User: The target is a DUF721 domain-containing protein.

Target sequence: MGKGNEYTLKEAIEAMLHAYKLDGKLSEVKLIGTWEKVMGPAIQKYTRKIFIRNRVLYVELASAVLREELSYGKSKIVQSLNEECGGQIIDDIVLT

Starting nanobody: EVQLVESGGGLVQAGGSLRLSCVASGITSSLFNQAWYRQPPGNERDWVATIVNSLPIYADSVKGRFTVSRDNAKNTLYLQMNSLEPEDTATYYCWDVFGGIWGQGTLVTVSS

Predicted starting complex, target first:
Amino acid sequence: MGKGNEYTLKEAIEAMLHAYKLDGKLSEVKLIGTWEKVMGPAIQKYTRKIFIRNRVLYVELASAVLREELSYGKSKIVQSLNEECGGQIIDDIVLT
Amino acid sequence: EVQLVESGGGLVQAGGSLRLSCVASGITSSLFNQAWYRQPPGNERDWVATIVNSLPIYADSVKGRFTVSRDNAKNTLYLQMNSLEPEDTATYYCWDVFGGIWGQGTLVTVSS
Repeated sequence: MGKGNEYTLKEAIEAMLHAYKLDGKLSEVKLIGTWEKVMGPAIQKYTRKIFIRNRVLYVELASAVLREELSYGKSKIVQSLNEECGGQIIDDIVLT
Repeated sequence: EVQLVESGGGLVQAGGSLRLSCVASGITSSLFNQAWYRQPPGNERDWVATIVNSLPIYADSVKGRFTVSRDNAKNTLYLQMNSLEPEDTATYYCWDVFGGIWGQGTLVTVSS
């Protein structure tokens, strides 16, 4: 007989919601952490900022020429990052 | 599936030149973002140069001495190495960044 059945329904729902929020943030951190692995150190060298907002990866690049060249492969970049992370974490990438 | 084969390595005296080649076979879309790395004896792999589409990017240690280029018709990545120094001695690898694959490597030895 366990004494651990004292949680209210409200407490159980709140714990589940917290776990889902944390799980989503961990996935975003994982994806950002794979940027150099997927794109290589040359592109990492020119990356100033990288963050996710509303399932969009924002990448600030220090080179306008590199930004232009990468823009031709945005779909592949999104696909490669999601595949490395084992999920569909982002839907798009914005290069600034 | 992309397969990468490096060639052109060998023994050269300091101040000399070599041209490395990396022939890719398979899906041509993976030729968008390619790189050269090198692994000196007893050390980890170091990045040397990258070509993104038509844009070459170099590590500081090789800038001005090495030139990366690509012939898309032959699916071949090149590394022209000039003014070689003993510190350039390493196994050189090509890398297809989107495919995440490596070639077998080609050994370059620069003697003093």

All structures and binding effects here are predicted, not measured.

Numbering sequentially along each chain, binder Asn53 in CDR2 rests against and hydrogen-bonds to target Glu69. How does Asn53→Asp affect recognition?

Reply: Predicted recognition suffers badly, and no reliable bound arrangement emerges. Aspartate probably repels the negatively charged Glu69. The starting design remains the baseline, which changes only when a step improves on it.

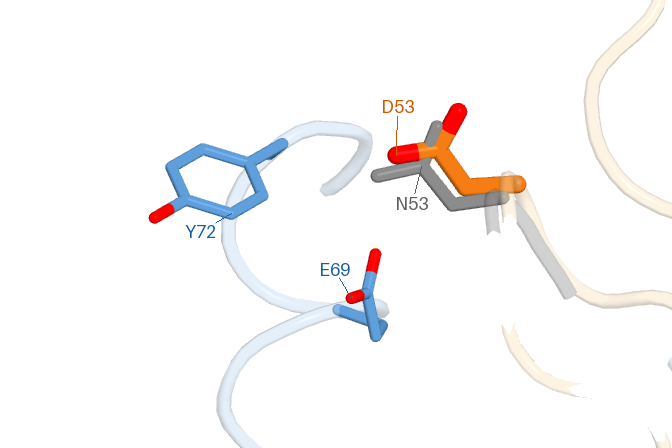
Asn53→Asp, with the old side chain gray, the new one orange, and target Glu69 and Tyr72 blue. These views use one predicted model apiece and draw its polar contacts as dashes; a bond that most other predictions lack is treated as absent in the text.

User: Binder Ile57 in CDR2 lies against target Ala42 and Tyr46. What happens if we go with Ile57→Thr?

Reply: Predicted binding gets weaker. Threonine keeps Ala42 but loses Tyr46, and binder Asp60 loses its salt bridge to target Lys45. A smaller, more polar side chain seems less able to cover the tyrosine ring.

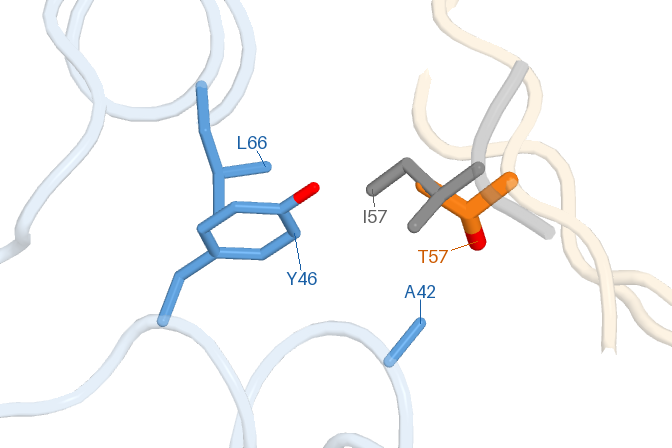
Ile57→Thr with target Ala42, Tyr46 and Leu66.

User: Binder Ser54 in CDR2 hydrogen-bonds to target Glu69. Suppose Ser54→Ala were introduced. What would happen?

Reply: Little change is predicted. Alanine only grazes Glu69, which suggests the serine's hydrogen bond adds little. The baseline stays.

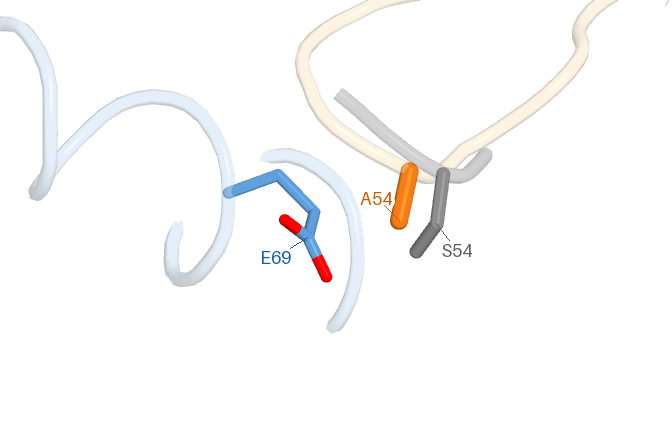
Ser54→Ala with target Glu69.

User: Assume Ser54→Arg replaces that same serine. Is binding predicted to drop?

Reply: No, it's predicted to rise, and Arg54 joins the baseline. It makes only glancing contact with target Glu69, so contacts alone don't explain the gain. Longer-range attraction between opposite charges may contribute.

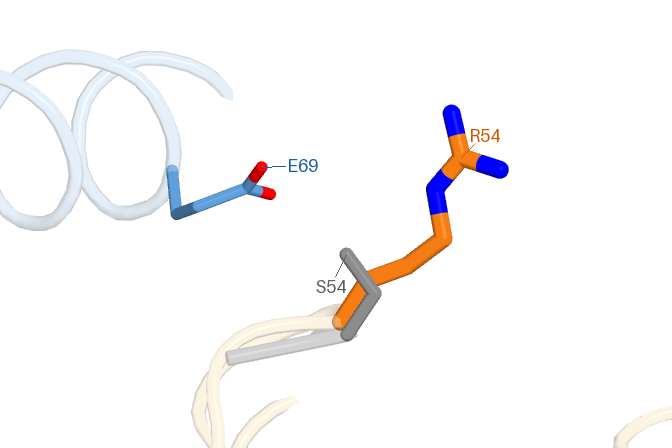
Ser54→Arg with target Glu69.

User: Binder Val52 in CDR2 nestles among target Ile43, Leu66 and Leu70. Does Val52→Leu make the binder stickier?

Reply: No, it's predicted to be far less sticky. Leucine keeps those partners and adds target Glu69. Binder Phe32 gains target Ile77, while binder Phe98 loses target Met39. The extra bulk may crowd a snug site and shift the interface.

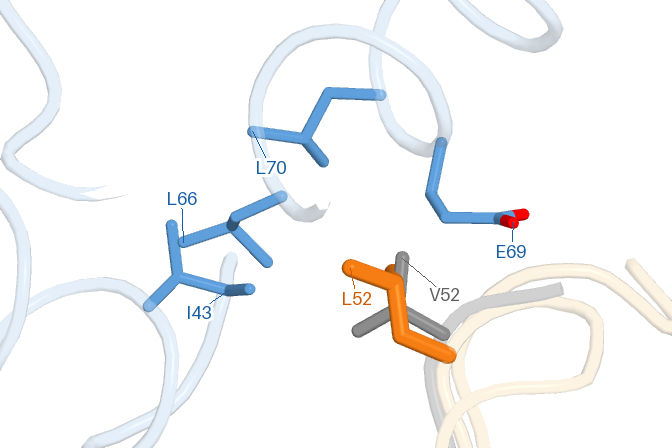
Val52→Leu with target Ile43, Leu66, Glu69 and Leu70.

User: Binder Phe98 in CDR3 contacts target Met39, Lys76 and Ile77. What does Phe98→Leu do to recognition?

Reply: Recognition is predicted to suffer. Leucine touches the same residues, so the contacts leave this unexplained. Perhaps a broad aromatic ring covers them better.

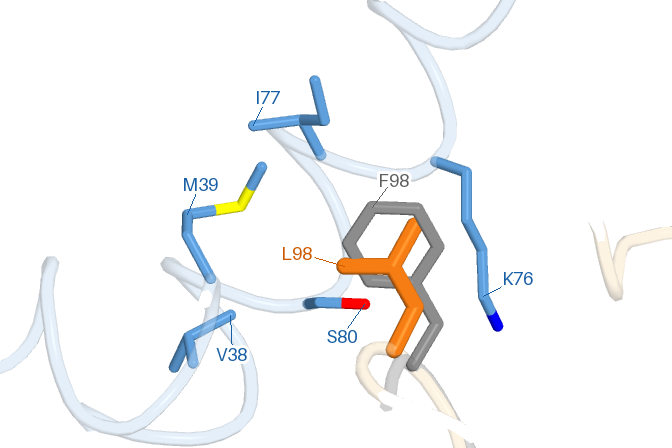
Phe98→Leu with target Val38, Met39, Kys76, Ile77 and Ser80.

User: And what happens with Phe98→Val on that same patch?

Reply: Modelled binding gets weaker than the baseline's. Valine retains only target Lys76, apparently being too short to reach the hydrophobic Met39 and Ile77.

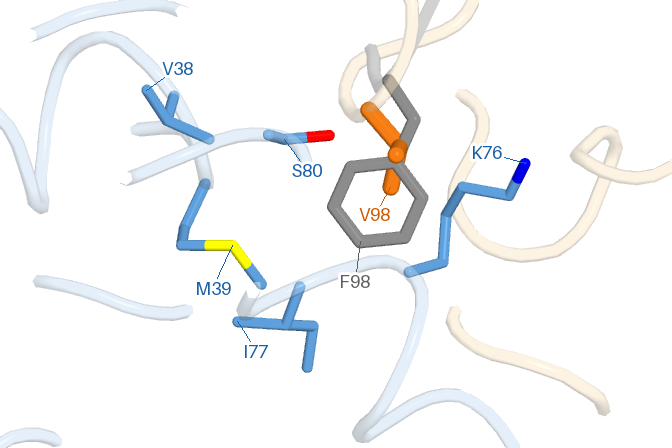
Phe98→Val with target Val38, Met39, Lys76, Ile77 and Ser80.

User: Binder Leu55 in CDR2 sits against target Val65 and Leu66, while binder Val52, Ile57 and Phe98 hold the contacts already described. Suppose Val52→Asn + Leu55→Phe + Ile57→Val + Phe98→Asp were introduced. What would happen?

Reply: Binding would be expected to weaken sharply, with no dependable placement on the target. Putting polar and charged groups against hydrophobic surfaces is a plausible cause, but no single mutation can be blamed.

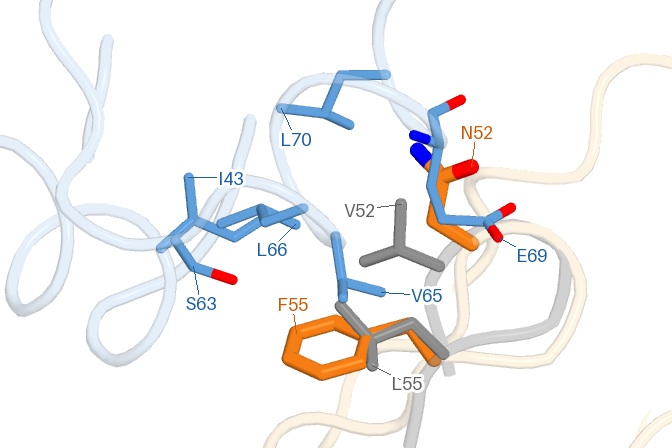
Val52→Asn and Leu55→Phe with target Ile43, Ser63, Val65, Leu66, Glu69 and Leu70.

User: Assume Asn53→Ser replaces the binder asparagine that hydrogen-bonds to target Glu69. Is binding predicted to drop?

Reply: Yes, it's predicted to drop. Serine still touches and hydrogen-bonds to Glu69, and binder Arg54 adds a backbone hydrogen bond to it. These contacts don't account for the loss, though asparagine's longer reach may give better geometry.

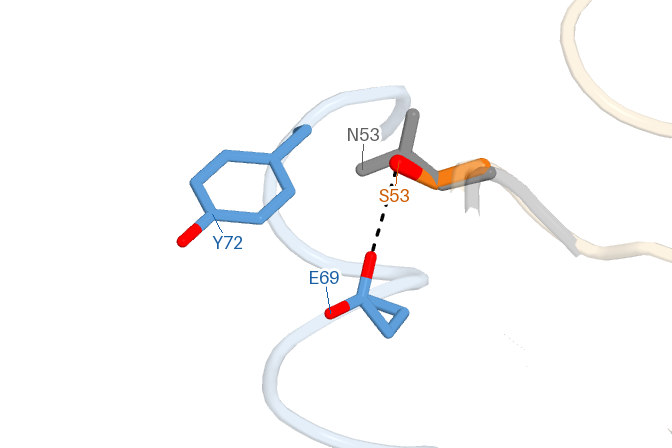
Asn53→Ser with target Glu69 and Tyr72.

User: Binder Ser29 in CDR1 and Gly99 in CDR3 have no lasting target contacts, unlike Ile57 and Phe98 on their hydrophobic patches. Does Ser29→Ala + Ile57→Phe + Phe98→Leu + Gly99→Arg make the binder stickier?

Reply: No, much less sticky in the prediction. Ala29 remains without a partner, and Phe57 adds target Leu66 to Ala42 and Tyr46. Leu98 keeps target Met39 and gains a backbone hydrogen bond with Ser80, but loses Lys76 and Ile77. Arg99 lands near target Lys76, where like charges may repel. Phe98→Leu is unfavorable alone, but the other mutations' shares are unknown.

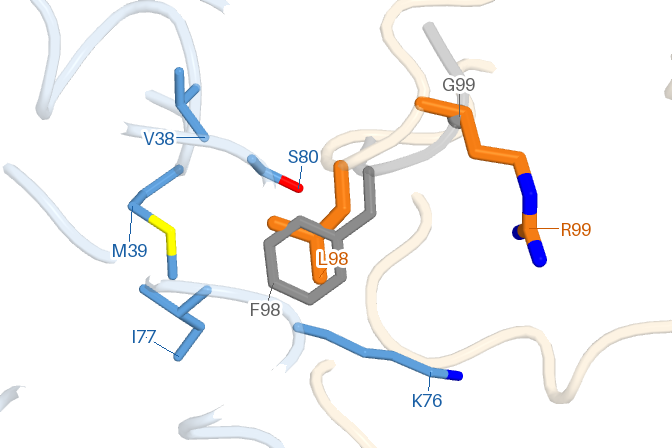
Phe98→Leu and Gly99→Arg with target Val38, Met39, Lys76, Ile77 and Ser80.

User: Binder Leu55 covers target Val65 and Leu66. What happens if we go with Leu55→Gln?

Reply: Predicted binding weakens. Glutamine keeps only Val65, and binder Ile57 picks up Leu66. A polar amide is probably a poorer match for this oily surface.

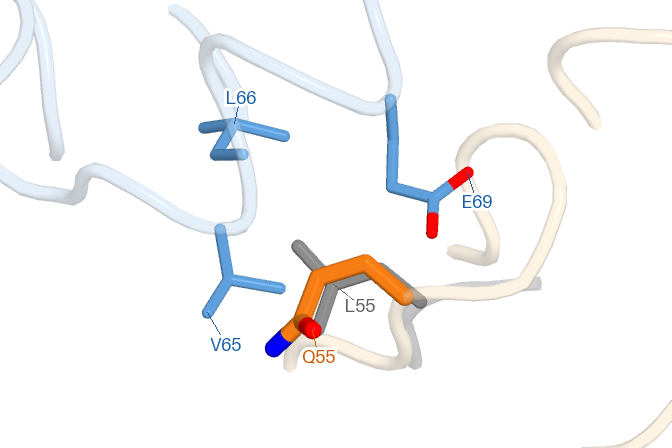
Leu55→Gln with target Val65, Leu66 and Glu69.

User: Suppose Leu55→Ser were introduced there instead. What would happen?

Reply: Binding would be expected to weaken. Serine touches and hydrogen-bonds to target Glu69, while binder Ile57 again reaches target Leu66. The new bond apparently cannot repay the lost hydrophobic contact.

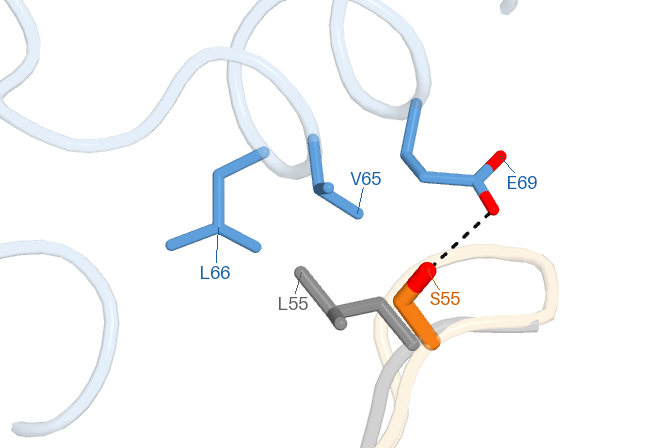
Leu55→Ser with target Val65, Leu66 and Glu69.

User: Assume Ile57→Gly replaces the binder's partner for target Ala42 and Tyr46. Is binding predicted to drop?

Reply: Yes, it's predicted to drop steeply, leaving the binder's placement uncertain. Glycine removes the side chain and probably loosens the backbone, which would fit a larger penalty than threonine's.

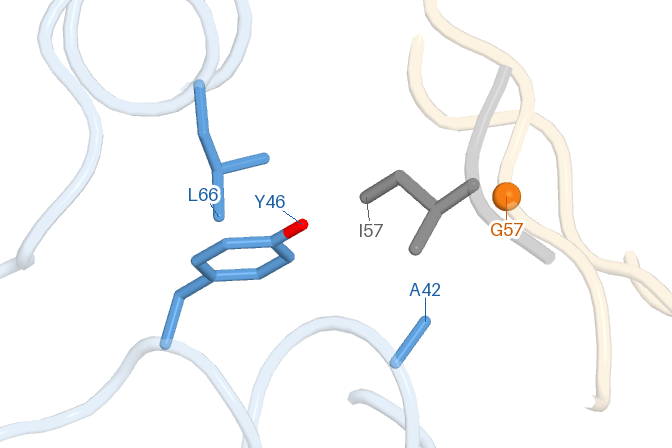
Ile57→Gly with target Ala42, Tyr46 and Leu66.

User: Does Leu55→Trp, at the contact with target Val65 and Leu66, make the binder stickier?

Reply: No, it's computed to be far less sticky. Tryptophan touches only Val65, and its large rings probably fit poorly. Together with glutamine and serine, this suggests the site needs both hydrophobicity and a suitable size.

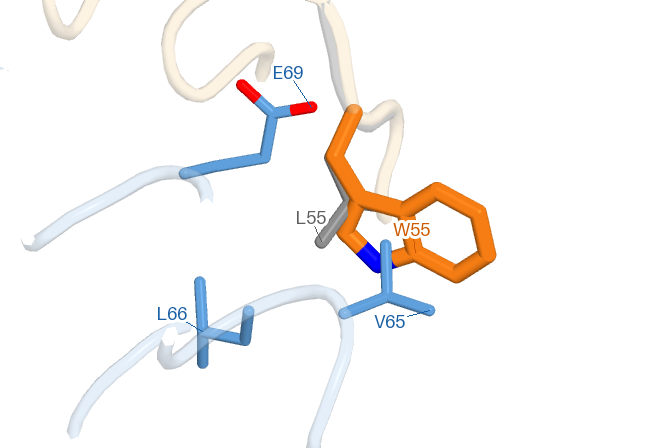
Leu55→Trp with target Val65, Leu66 and Glu69.

User: In CDR1, binder Phe32 touches target Leu70 and Gly73, and binder Asn33 hydrogen-bonds to the backbone of target Met39. Binder Val52 and Leu55 cover the patch around target Leu66. How does Phe32→Leu + Asn33→Ser + Val52→Ala + Leu55→Phe affect recognition?

Reply: Predicted recognition suffers severely, and no trustworthy complex emerges. Shrinking three side chains while enlarging another may spoil the fit, though this step cannot separate their effects.

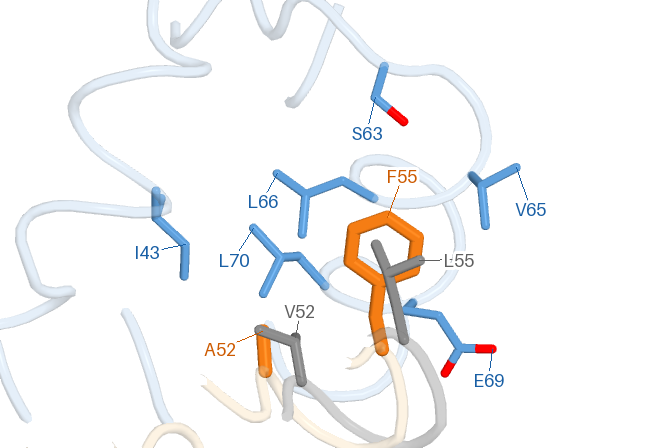
Leu55→Phe and Val52→Ala with target Ile43, Ser63, Val65, Leu66, Glu69 and Leu70.

User: What happens with Asn33→Leu alone, where the binder hydrogen-bonds to target Met39's backbone?

Reply: Predicted binding improves, so Leu33 joins Arg54 in the baseline. Leucine gives up the hydrogen bond and settles against target Ile43. Binder Phe32 gains target Tyr72 and binder Phe98 gains target Ser80, while binder Val97 and Phe98 lose target Met39. A nonpolar side chain may suit these hydrophobic surroundings better than an amide, which must shed water to bind.

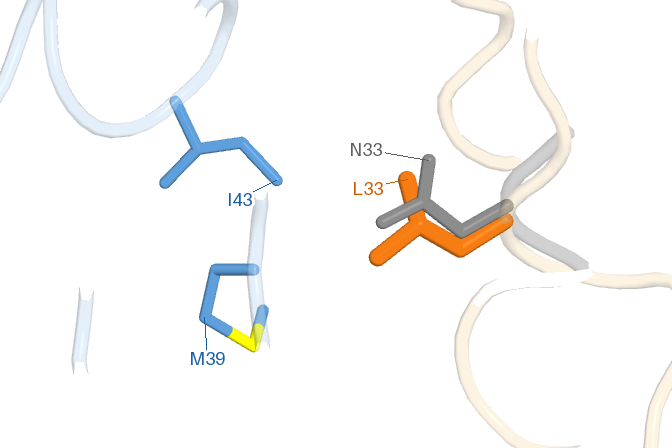
Asn33→Leu with target Met39 and Ile43.

User: Binder Ser30 in CDR1 just brushes target Lys76. What happens if we go with Ser30→Asp?

Reply: Predicted binding is roughly unchanged, so the baseline stays. Aspartate also only skims Lys76, forming no salt bridge despite their opposite charges.

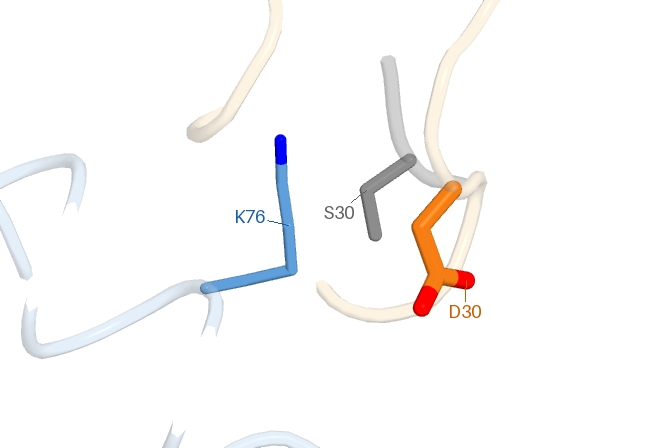
Ser30→Asp with target Lys76.

User: Binder Thr28 in CDR1 and Gly99 and Gly100 in CDR3 lack consistent target contacts, and binder Ser30 grazes target Lys76. Suppose Thr28→Gly + Ser30→Asp + Gly99→Lys + Gly100→Lys were introduced. What would happen?

Reply: Binding would be expected to improve, and all four enter the baseline. Asp30 now forms a salt bridge with target Lys76, and Lys100 forms one with target Glu84. Gly28 and Lys99 find no regular partner, and binder Phe32 loses target Glu69. The paired charges plausibly help, but no single mutation earns the credit, especially as Ser30→Asp alone changes little.

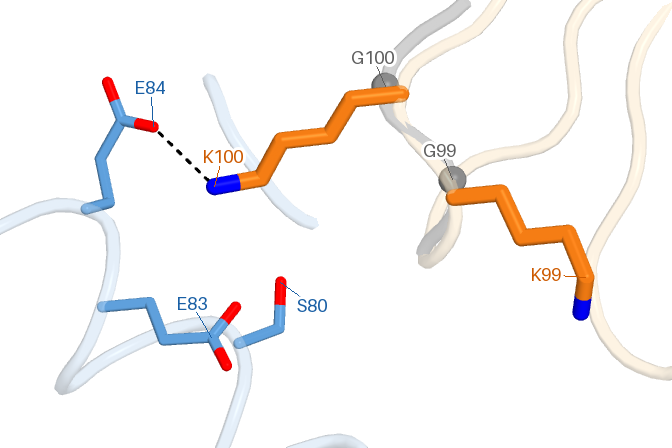
Gly100→Lys and Gly99→Lys with target Ser80, Glu83 and Glu84.

User: Which design is best overall?

Reply: The one carrying Thr28→Gly + Ser30→Asp + Asn33→Leu + Ser54→Arg + Gly99→Lys + Gly100→Lys. It is predicted to bind far better than the starting nanobody, with a confidently modelled interface in which binder Arg54 forms a salt bridge with target Glu69.

Final sequence: EVQLVESGGGLVQAGGSLRLSCVASGIGSDLFLQAWYRQPPGNERDWVATIVNRLPIYADSVKGRFTVSRDNAKNTLYLQMNSLEPEDTATYYCWDVFKKIWGQGTLVTVSS

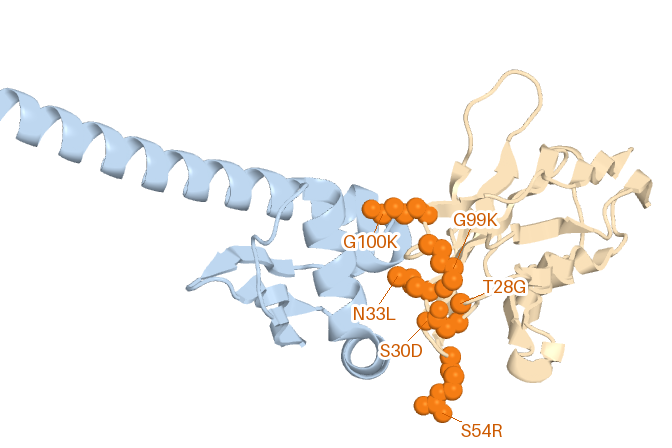
The final complex, with the target pale blue, the binder pale orange, and side chains that differ from the start as orange spheres.

User: What does this target want from a binder?

Reply: The predictions favor a closely fitted hydrophobic core. That means compact Val52 against target Ile43, Leu66 and Leu70, medium-sized Leu55 against target Val65 and Leu66, and Ile57 against target Ala42 and Tyr46. They also favor Leu33 beside target Ile43, and aromatic Phe98 across target Met39, Lys76 and Ile77. Binder Phe32 covers target Leu70, Tyr72 and Gly73, though it is never changed alone.

Around that core, they favor complementary polar groups: binder Asn53 and Arg54 at target Glu69 and, as part of a combined change, binder Asp30 and Lys100 opposite target Lys76 and Glu84.

On the binder, they argue against a negative charge at 53, extra bulk at 52 or 55, polar residues at 55, and smaller side chains at 53, 57 or 98.